Shaping a nanobody against a ribonuclease P protein

The target, the ribonuclease P protein component from Negativicutes: MVKRFTLPKCGRLCQTKSFQAVYRSGKSYTNKLLVLYVLPNRSGKRRIGFAAGKRLGPAVVRNRLKRLLREAYRLHQGEILNGVDLVLVARQPLVKAGQAQTTKAFLEICSKAKLMAEKL

The starting nanobody: QVQLQESGGGLVQAGGSLTLSCAVSGLTSIIKANGWFRQAPGKEREFVAAIGRSDGYTYYTDSVKGRFTISRDNAKNTVFLQMNSLKPEDTAVYYCAARDIDDDEGLRYPNLYEYWGQGTQVTVSS

Co-folded model of the target and the binder:
């Protein structure tokens, strides 16, 4: 049986309880397109979840938004610090955004959250 | 720079009704969602209901579904909580809260609301 939306691979938040912990105890950062929730962890790894709320549209719209978020993360995940659990959430303006805008917004919000990997 | 003021609390017998009001003032254009929370003695503050400003979409905790209704009057910048079929377990201080973020995922968590009222007491006698 294939679990298409449970992510057995390292680096993804796979359980509802993990999402709830990030919302309950994490810190939020916003920009025009995105919300990013950040919760430091003790594992030293990085885990991320992607969310698009029901008020953003029907399932096809929400799945497209999650794909945009996931792709932005996939292409740039090596630039992000470890030791955090993250939830990346689409805002309403993302509905009309493309991949380039999503990726730019992702990198900007990670910088705002001081998650970009250091050079020093 | 956003201020919230609750009113309408009081003492009511079980089965009765109350309407809570929350006047929102200041920089109201930044508000994207409003919520009601409650805190009973000795318990953590818990989510009751929320409403999205632009779309009017509503959310309720399970224990109040069918009994409580959240609404918003955009012209008056006022949020309401209509509470029907009240039970002694509904006794709490009720807080109005507001967020400047429009995502659904944070609506039930008090730490994700930026603006709060002082609260109004609701007491439901048996």
């Amino acid at each position: 049986m294939v679990k298409r939306f449970t992510l057995p691979k390292c680096g993804r938040l796979c359980q509802t309880k993990s999402f709830q912990a990030v919302y309950r105890s994490g810190k939020s950062y916003t920009n025009k397109l995105l919300v990013l929730y950040v919760l430091p962890n003790r594992s030293g790894k990085r885990r991320i979840g992607f969310a698009a709320g029901k008020r953003l549209g029907p399932a096809v719209v929400r799945n497209r938004l999650k794909r945009l978020l996931r792709e932005a993360y996939r292409l740039h995940q090596g630039e992000i610090l470890n030791g955090v659990d993250l939830v990346l959430v689409a805002r309403q303006p993302l509905v009309k955004a493309g991949q380039a805008q999503t990726t730019k917004a992702f990198l900007e919000i990670c910088s705002k959250a001081k998650l970009m990997a250091e050079k020093l | 720079q956003v201020q919230l003021q609750e009113s309408g609390g009081g003492l009511v017998q079980a089965g009765g009704s109350l309407t809570l009001s929350c006047a929102v003032s200041g920089l109201t254009s930044i508000i994207k969602a409003n919520g009601w929370f409650r805190q009973a003695p000795g318990k953590e503050r818990e989510f009751v209901a929320a409403i999205g400003r632009s779309d009017g979409y509503t959310y309720y905790t399970d224990s109040v579904k069918g009994r409580f209704t959240i609404s918003r009057d955009n012209a008056k910048n006022t949020v309401f909580l209509q509470m029907n079929s009240l039970k002694p377990e509904d006794t709490a201080v009720y807080y109005c809260a507001a967020r400047d973020i429009d995502d659904d995922e944070g609506l039930r968590y008090p730490n994700l609301y930026e603006y709060w009222g002082q609260g109004t007491q609701v007491t439901v006698s048996s």

The target site runs from helical Tyr23 and Arg24, across strand residues including Val35, Tyr37, Ala51 and Val89, to a basic patch of Lys54, Arg55 and Arg91. The binder meets it with CDR2 and CDR3. Numbering is sequential along each chain, not by an antibody scheme, and every swap is in the binder. All structures and outcomes here are model predictions, so experiments might tell a different story.

1. Q: In CDR2, Gly52 has no lasting hold on the target, and Tyr59 only grazes target Arg55. What do G52F and Y59E do together?

A: Predicted affinity rises, making this the current lead. Phe52 rests against target Arg55, while Glu59 stays clear. Binder Ser54 gains a hydrogen bond to that arginine, though binder Asp104 loses its salt bridge. An aromatic ring suits arginine's flat, charged tip, but neither swap is tested alone.

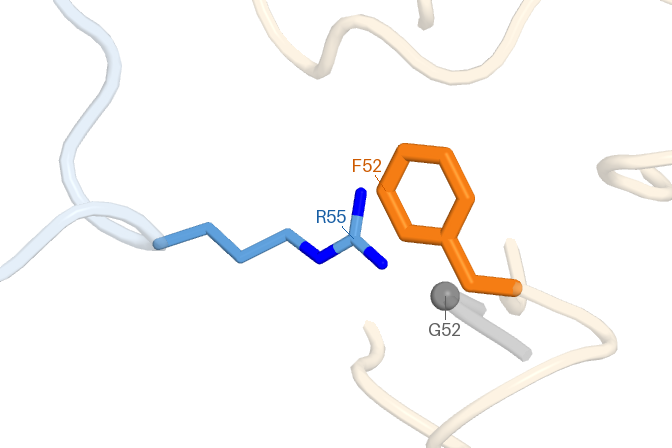
G52F beside target Arg55, with the old side chain gray, the new one orange and the target blue. Only one of the repeated predictions is pictured each time, with dashes for its possible hydrogen bonds; some don't hold up in repeat predictions, and the text doesn't count them.

2. Q: In CDR3, Asp102 forms a salt bridge with target Arg91, Asp104 hydrogen-bonds to the backbone of target Lys54 and Arg55, and Asn111 to that of target Tyr23, Arg24 and Gly26. How do D102T, D104S and N111D fare?

A: Predicted affinity falls sharply, and the binder cannot be placed reliably. Removing two acids from a basic patch may be responsible, as may losing an amide that donates hydrogen bonds.

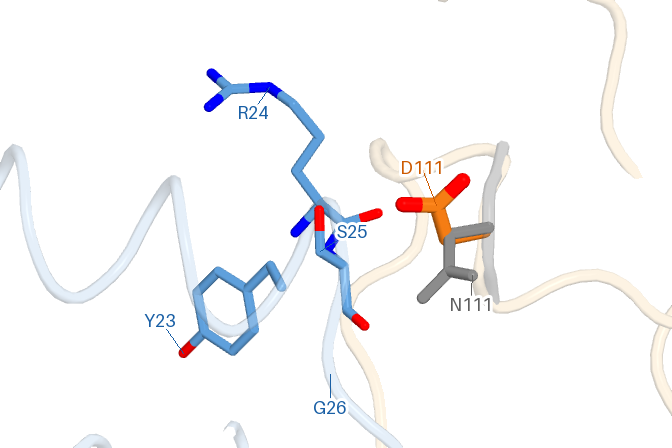
N111D overlaid on the earlier design's pose, near target Tyr23, Arg24, Ser25 and Gly26.

3. Q: Binder Asp104 also lies against target Gly53 and Arg55. What happens when D104E lengthens it by one carbon?

A: Predicted affinity hardly moves, so the current lead stands. Glu104 keeps the backbone hydrogen bonds and adds contact with target Lys54. Either acid seems to fit.

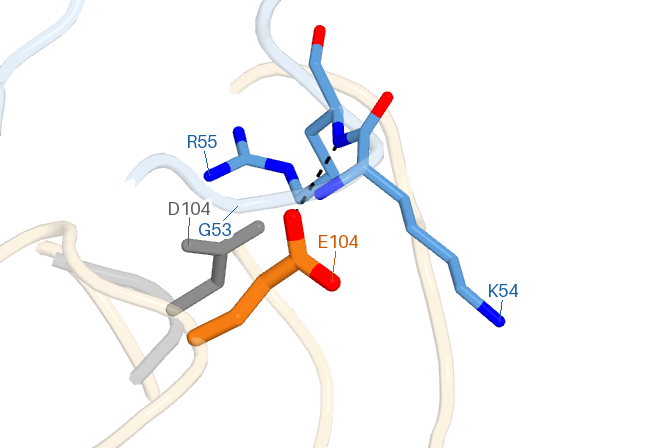
D104E with target Gly53, Lys54 and Arg55.

4. Q: Tyr57 in CDR2 leans on target Arg55. What follows from Y57S?

A: The swap is predicted to stabilize the complex and joins the current lead. Ser57 hydrogen-bonds to target Arg55, and binder Asp104 regains its salt bridge there. The smaller side chain may let the arginine settle among polar partners.

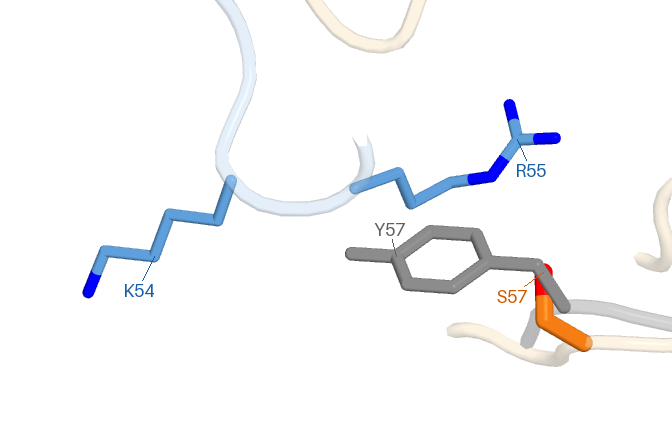
Y57S with target Lys54 and Arg55.

5. Q: Binder Glu105 sits against target Tyr23, Ala51 and Val89, while binder Glu114 is away from the interface. What do E105F and E114D bring?

A: Down goes predicted affinity, and the pair is dropped. Phe105 keeps those neighbours and also reaches target Ala52 and Gly53, Asp114 stays clear, and binder Ser57 loses its hydrogen bond. A ring should suit this largely nonpolar patch, so the contacts do not readily explain the loss.

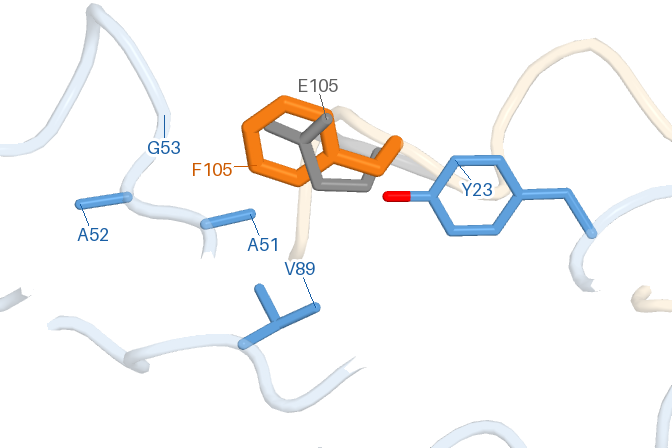
E105F among target Tyr23, Ala51, Ala52, Gly53 and Val89.

6. Q: Binder Asp104 bridges to target Arg55, binder Glu105 occupies that nonpolar patch, and binder Arg108 has no regular partner. What about D104E, E105F and R108K?

A: Together they are predicted to stabilize the complex, and all three enter the current lead. Phe105 makes the same broad contact as before. Glu104 holds target Gly53 and the Lys54 backbone but releases Arg55, binder Ser57 again loses its bond, and Lys108 stays free. Covering nonpolar surface with a ring plausibly helps, yet trial 5 shows that Phe105 does not guarantee a gain.

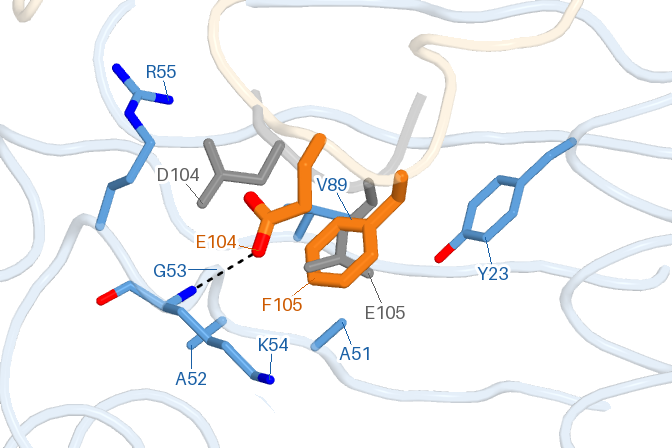
E105F and D104E with target Tyr23, Ala51, Gly53, Lys54, Arg55 and Val89.

7. Q: In CDR3, Asp100 just brushes target Arg91, and Gly106 just brushes target Tyr37. How does the complex take D100E and G106A?

A: Predicted affinity falls, and neither is kept. Glu100 finds no partner, while Ala106 presses against target Tyr23 and Tyr37. This trial cannot separate their effects.

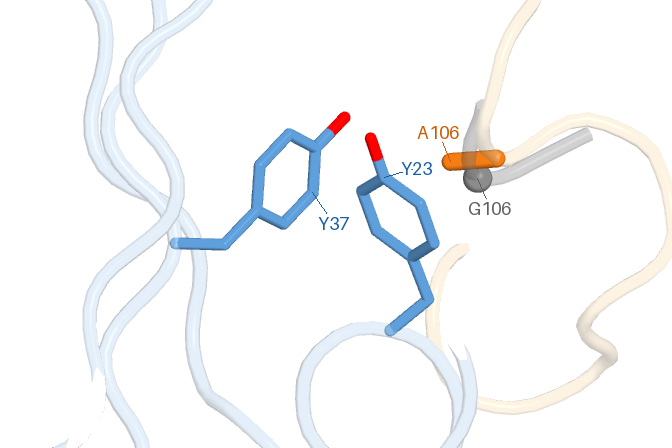
G106A with target Tyr23 and Tyr37.

8. Q: With binder Gly106 still skimming target Tyr37, what does G106A do alone?

A: It is predicted to destabilize the complex, so glycine stays. Ala106 does contact target Tyr37, but its methyl may crowd the ring or restrict a bend in the loop. It could account for the previous loss too.

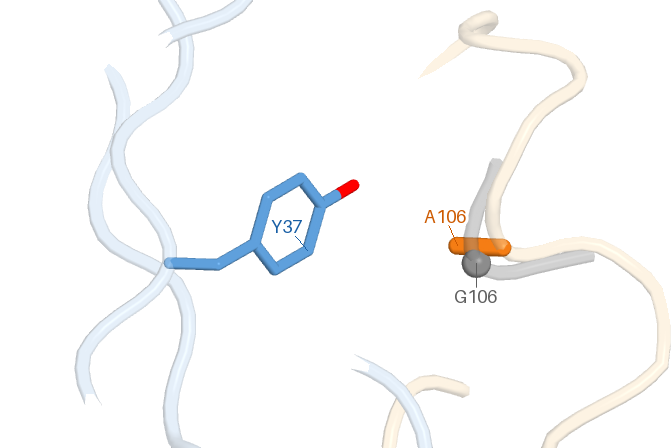
G106A beside target Tyr37.

9. Q: Arg53 in CDR2 does not engage the target. What comes of R53W?

A: Predicted affinity is essentially unchanged, and the swap is left behind. Trp53 finds no partner either, which probably explains the indifference.

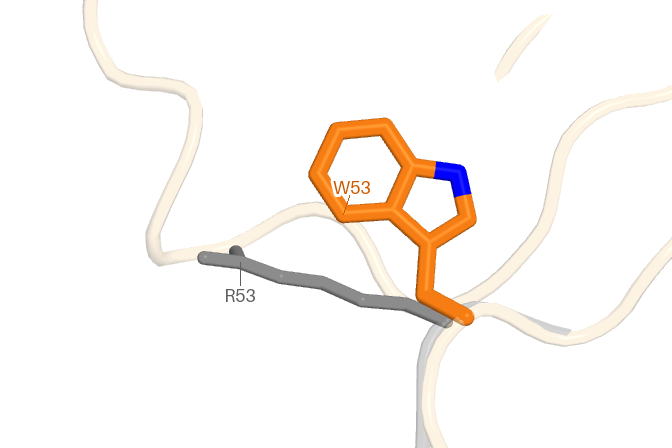
R53W, with no target residue near enough to draw.

10. Q: Binder Asp102 pairs with target Arg91, binder Tyr109 lies along target Tyr23 and Arg24, and binder Leu112 meets target Tyr23, Lys27 and Tyr37. What is the effect of D102Y, Y109S and L112I?

A: The trio is predicted to destabilize the complex severely, leaving no trustworthy pose. A charge, a ring and the shape of a nonpolar side chain change at once, so the blame cannot be divided.

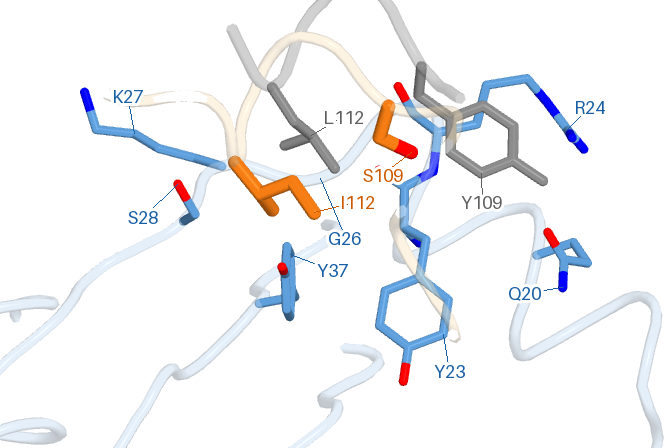
L112I and Y109S near target Tyr23, Arg24, Lys27 and Tyr37.

11. Q: Arg99 in CDR3 hydrogen-bonds to target Tyr37. How does R99Y compare?

A: Predicted affinity falls, so arginine remains. Tyr99 scarcely reaches target Tyr37. Binder Ile101 also loses target Thr30, and binder Asp102 loses its backbone hydrogen bond to target Arg55, suggesting that Arg99 helps position the loop.

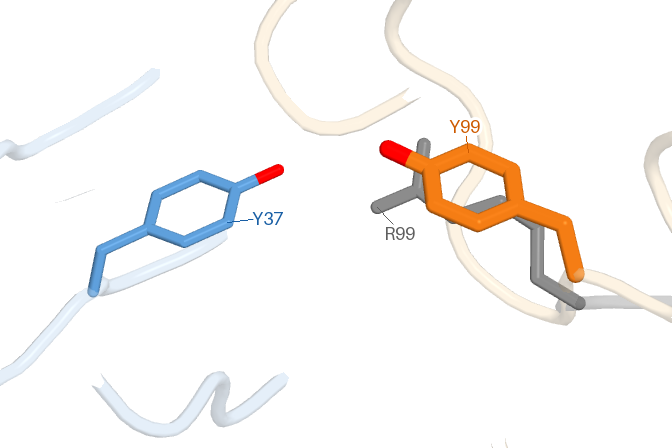
R99Y beside target Tyr37.

12. Q: Binder Phe52 rests against target Arg55. What does F52R do there?

A: A steep fall in predicted affinity rules it out. Arg52 still touches target Arg55, but now two positive charges sit close together, and repulsion is the likely cost.

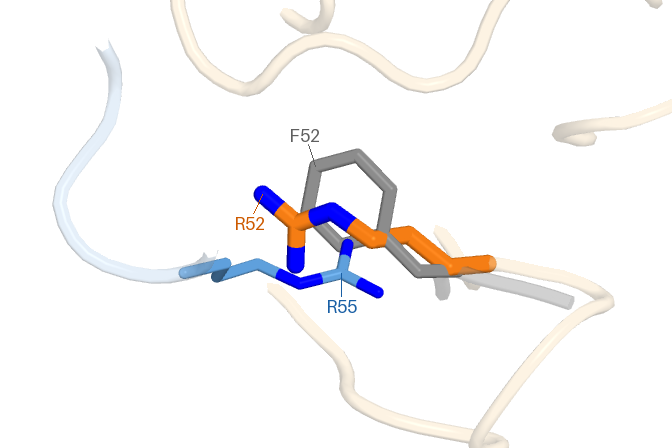
F52R beside target Arg55.

13. Q: Binder Ser54 hydrogen-bonds to target Arg55, binder Asp55 forms a salt bridge with it, and binder Phe105 covers the nonpolar patch. Where do S54E, D55E and F105L take the design?

A: Predicted affinity falls, and the current lead holds. Glu55 keeps the bridge, but Glu54 loses contact and Leu105 retains only target Tyr23 and Ala51. These losses may outweigh the new contacts binder Glu104 makes with target Lys54 and Arg55.

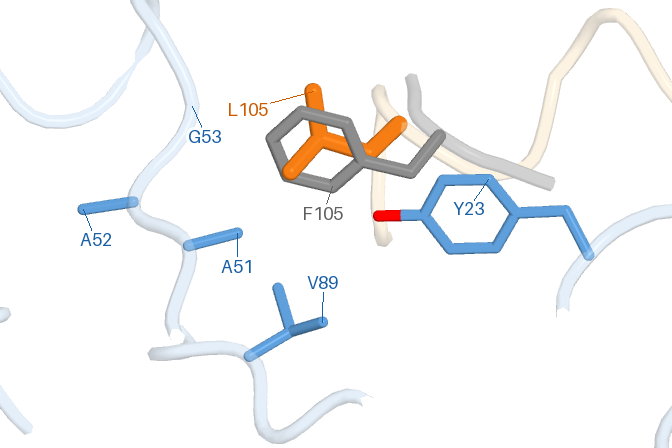
F105L among target Tyr23, Ala51, Ala52, Gly53 and Val89.

14. Q: Binder Phe52 and Ser54 both touch target Arg55, while binder Ile101 lies over target Thr30 and Val35. What results from F52G, S54Y and I101Q?

A: They are predicted to destabilize the complex greatly and are discarded. Gln101 keeps its neighbours and adds a hydrogen bond to target Thr30. However, Gly52 and Tyr54 miss the target, and binder Asp55 loses its salt bridge. CDR2's release of target Arg55 is the likeliest cause.

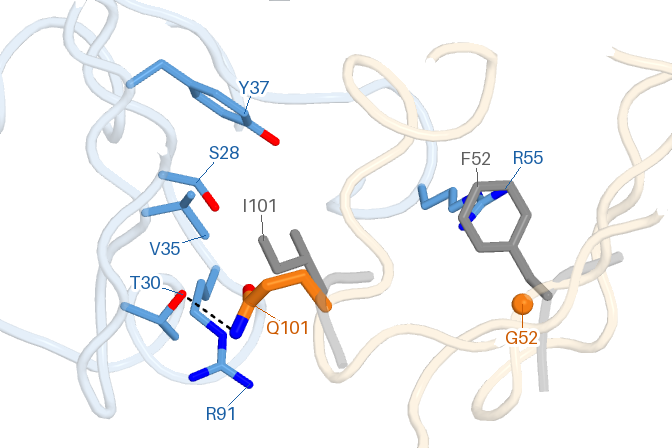
I101Q and F52G with target Thr30, Val35, Tyr37 and Arg55.

15. Q: Binder Phe52 meets target Arg55, binder Phe105 the patch around target Ala51, and binder Tyr109 the target's Tyr23 and Arg24. How do F52G, F105I and Y109F fare?

A: Predicted affinity falls heavily, and no dependable placement emerges. Losing two rings and a hydroxyl may remove too much support, though no single swap can be blamed.

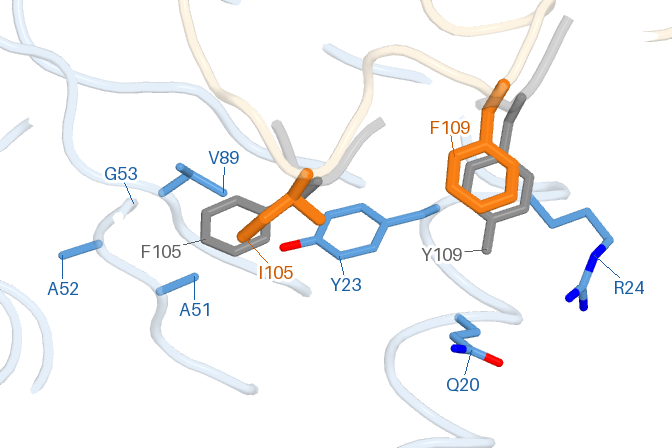
F105I and Y109F near target Tyr23, Arg24, Ala51 and Val89.

16. Q: Neither Asn34 in CDR1 nor Glu114 in CDR3 keeps contact with the target. What do N34T and E114D change?

A: Predicted affinity stays about level, and neither is adopted. Both new residues remain off the interface, which probably accounts for the result.

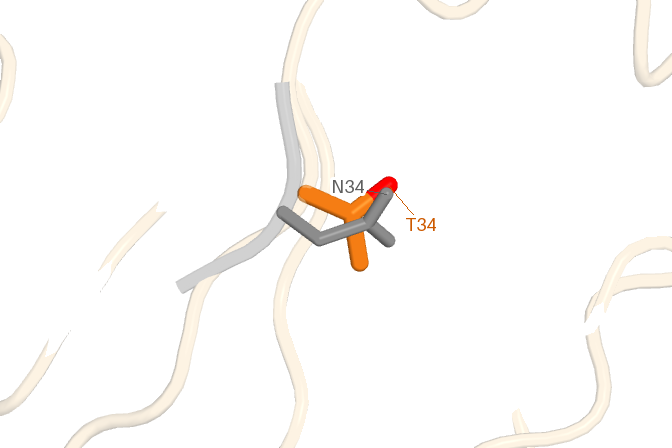
N34T, with no target residue close enough to show.

The best design overall comes from trial 6 and carries G52F, Y57S, Y59E, D104E, E105F and R108K. Its predicted affinity is far above the start's, and its interface is modelled with confidence.

Its sequence: QVQLQESGGGLVQAGGSLTLSCAVSGLTSIIKANGWFRQAPGKEREFVAAIFRSDGSTEYTDSVKGRFTISRDNAKNTVFLQMNSLKPEDTAVYYCAARDIDDEFGLKYPNLYEYWGQGTQVTVSS

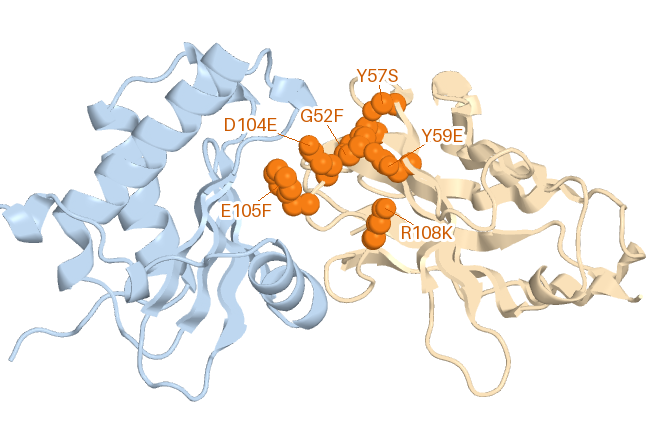
The final complex, with the target pale blue, the binder pale orange and the changed side chains as orange spheres.

What does this target want? Around target Arg55, the predictions favor an aromatic ring at binder position 52, small polar residues at 54 and 57, and an acid at 55. In CDR3 they favor Asp102 facing target Arg91, either acid at 104, and Arg99 and Asp103 hydrogen-bonding to target Tyr37. The binder's Ile101, Phe105, Tyr109 and Leu112 cover the strands and the helix at target Tyr23, while binder Asn111 holds the target backbone. Most of these are judged only in combination, and Phe105's value appears to depend on its company.

The predictions argue against positive charge at binder position 52, replacing Arg99 with tyrosine, adding even a methyl to Gly106, or removing several interface contacts at once. Swaps away from the interface, as at binder positions 34 and 53, appear to offer little.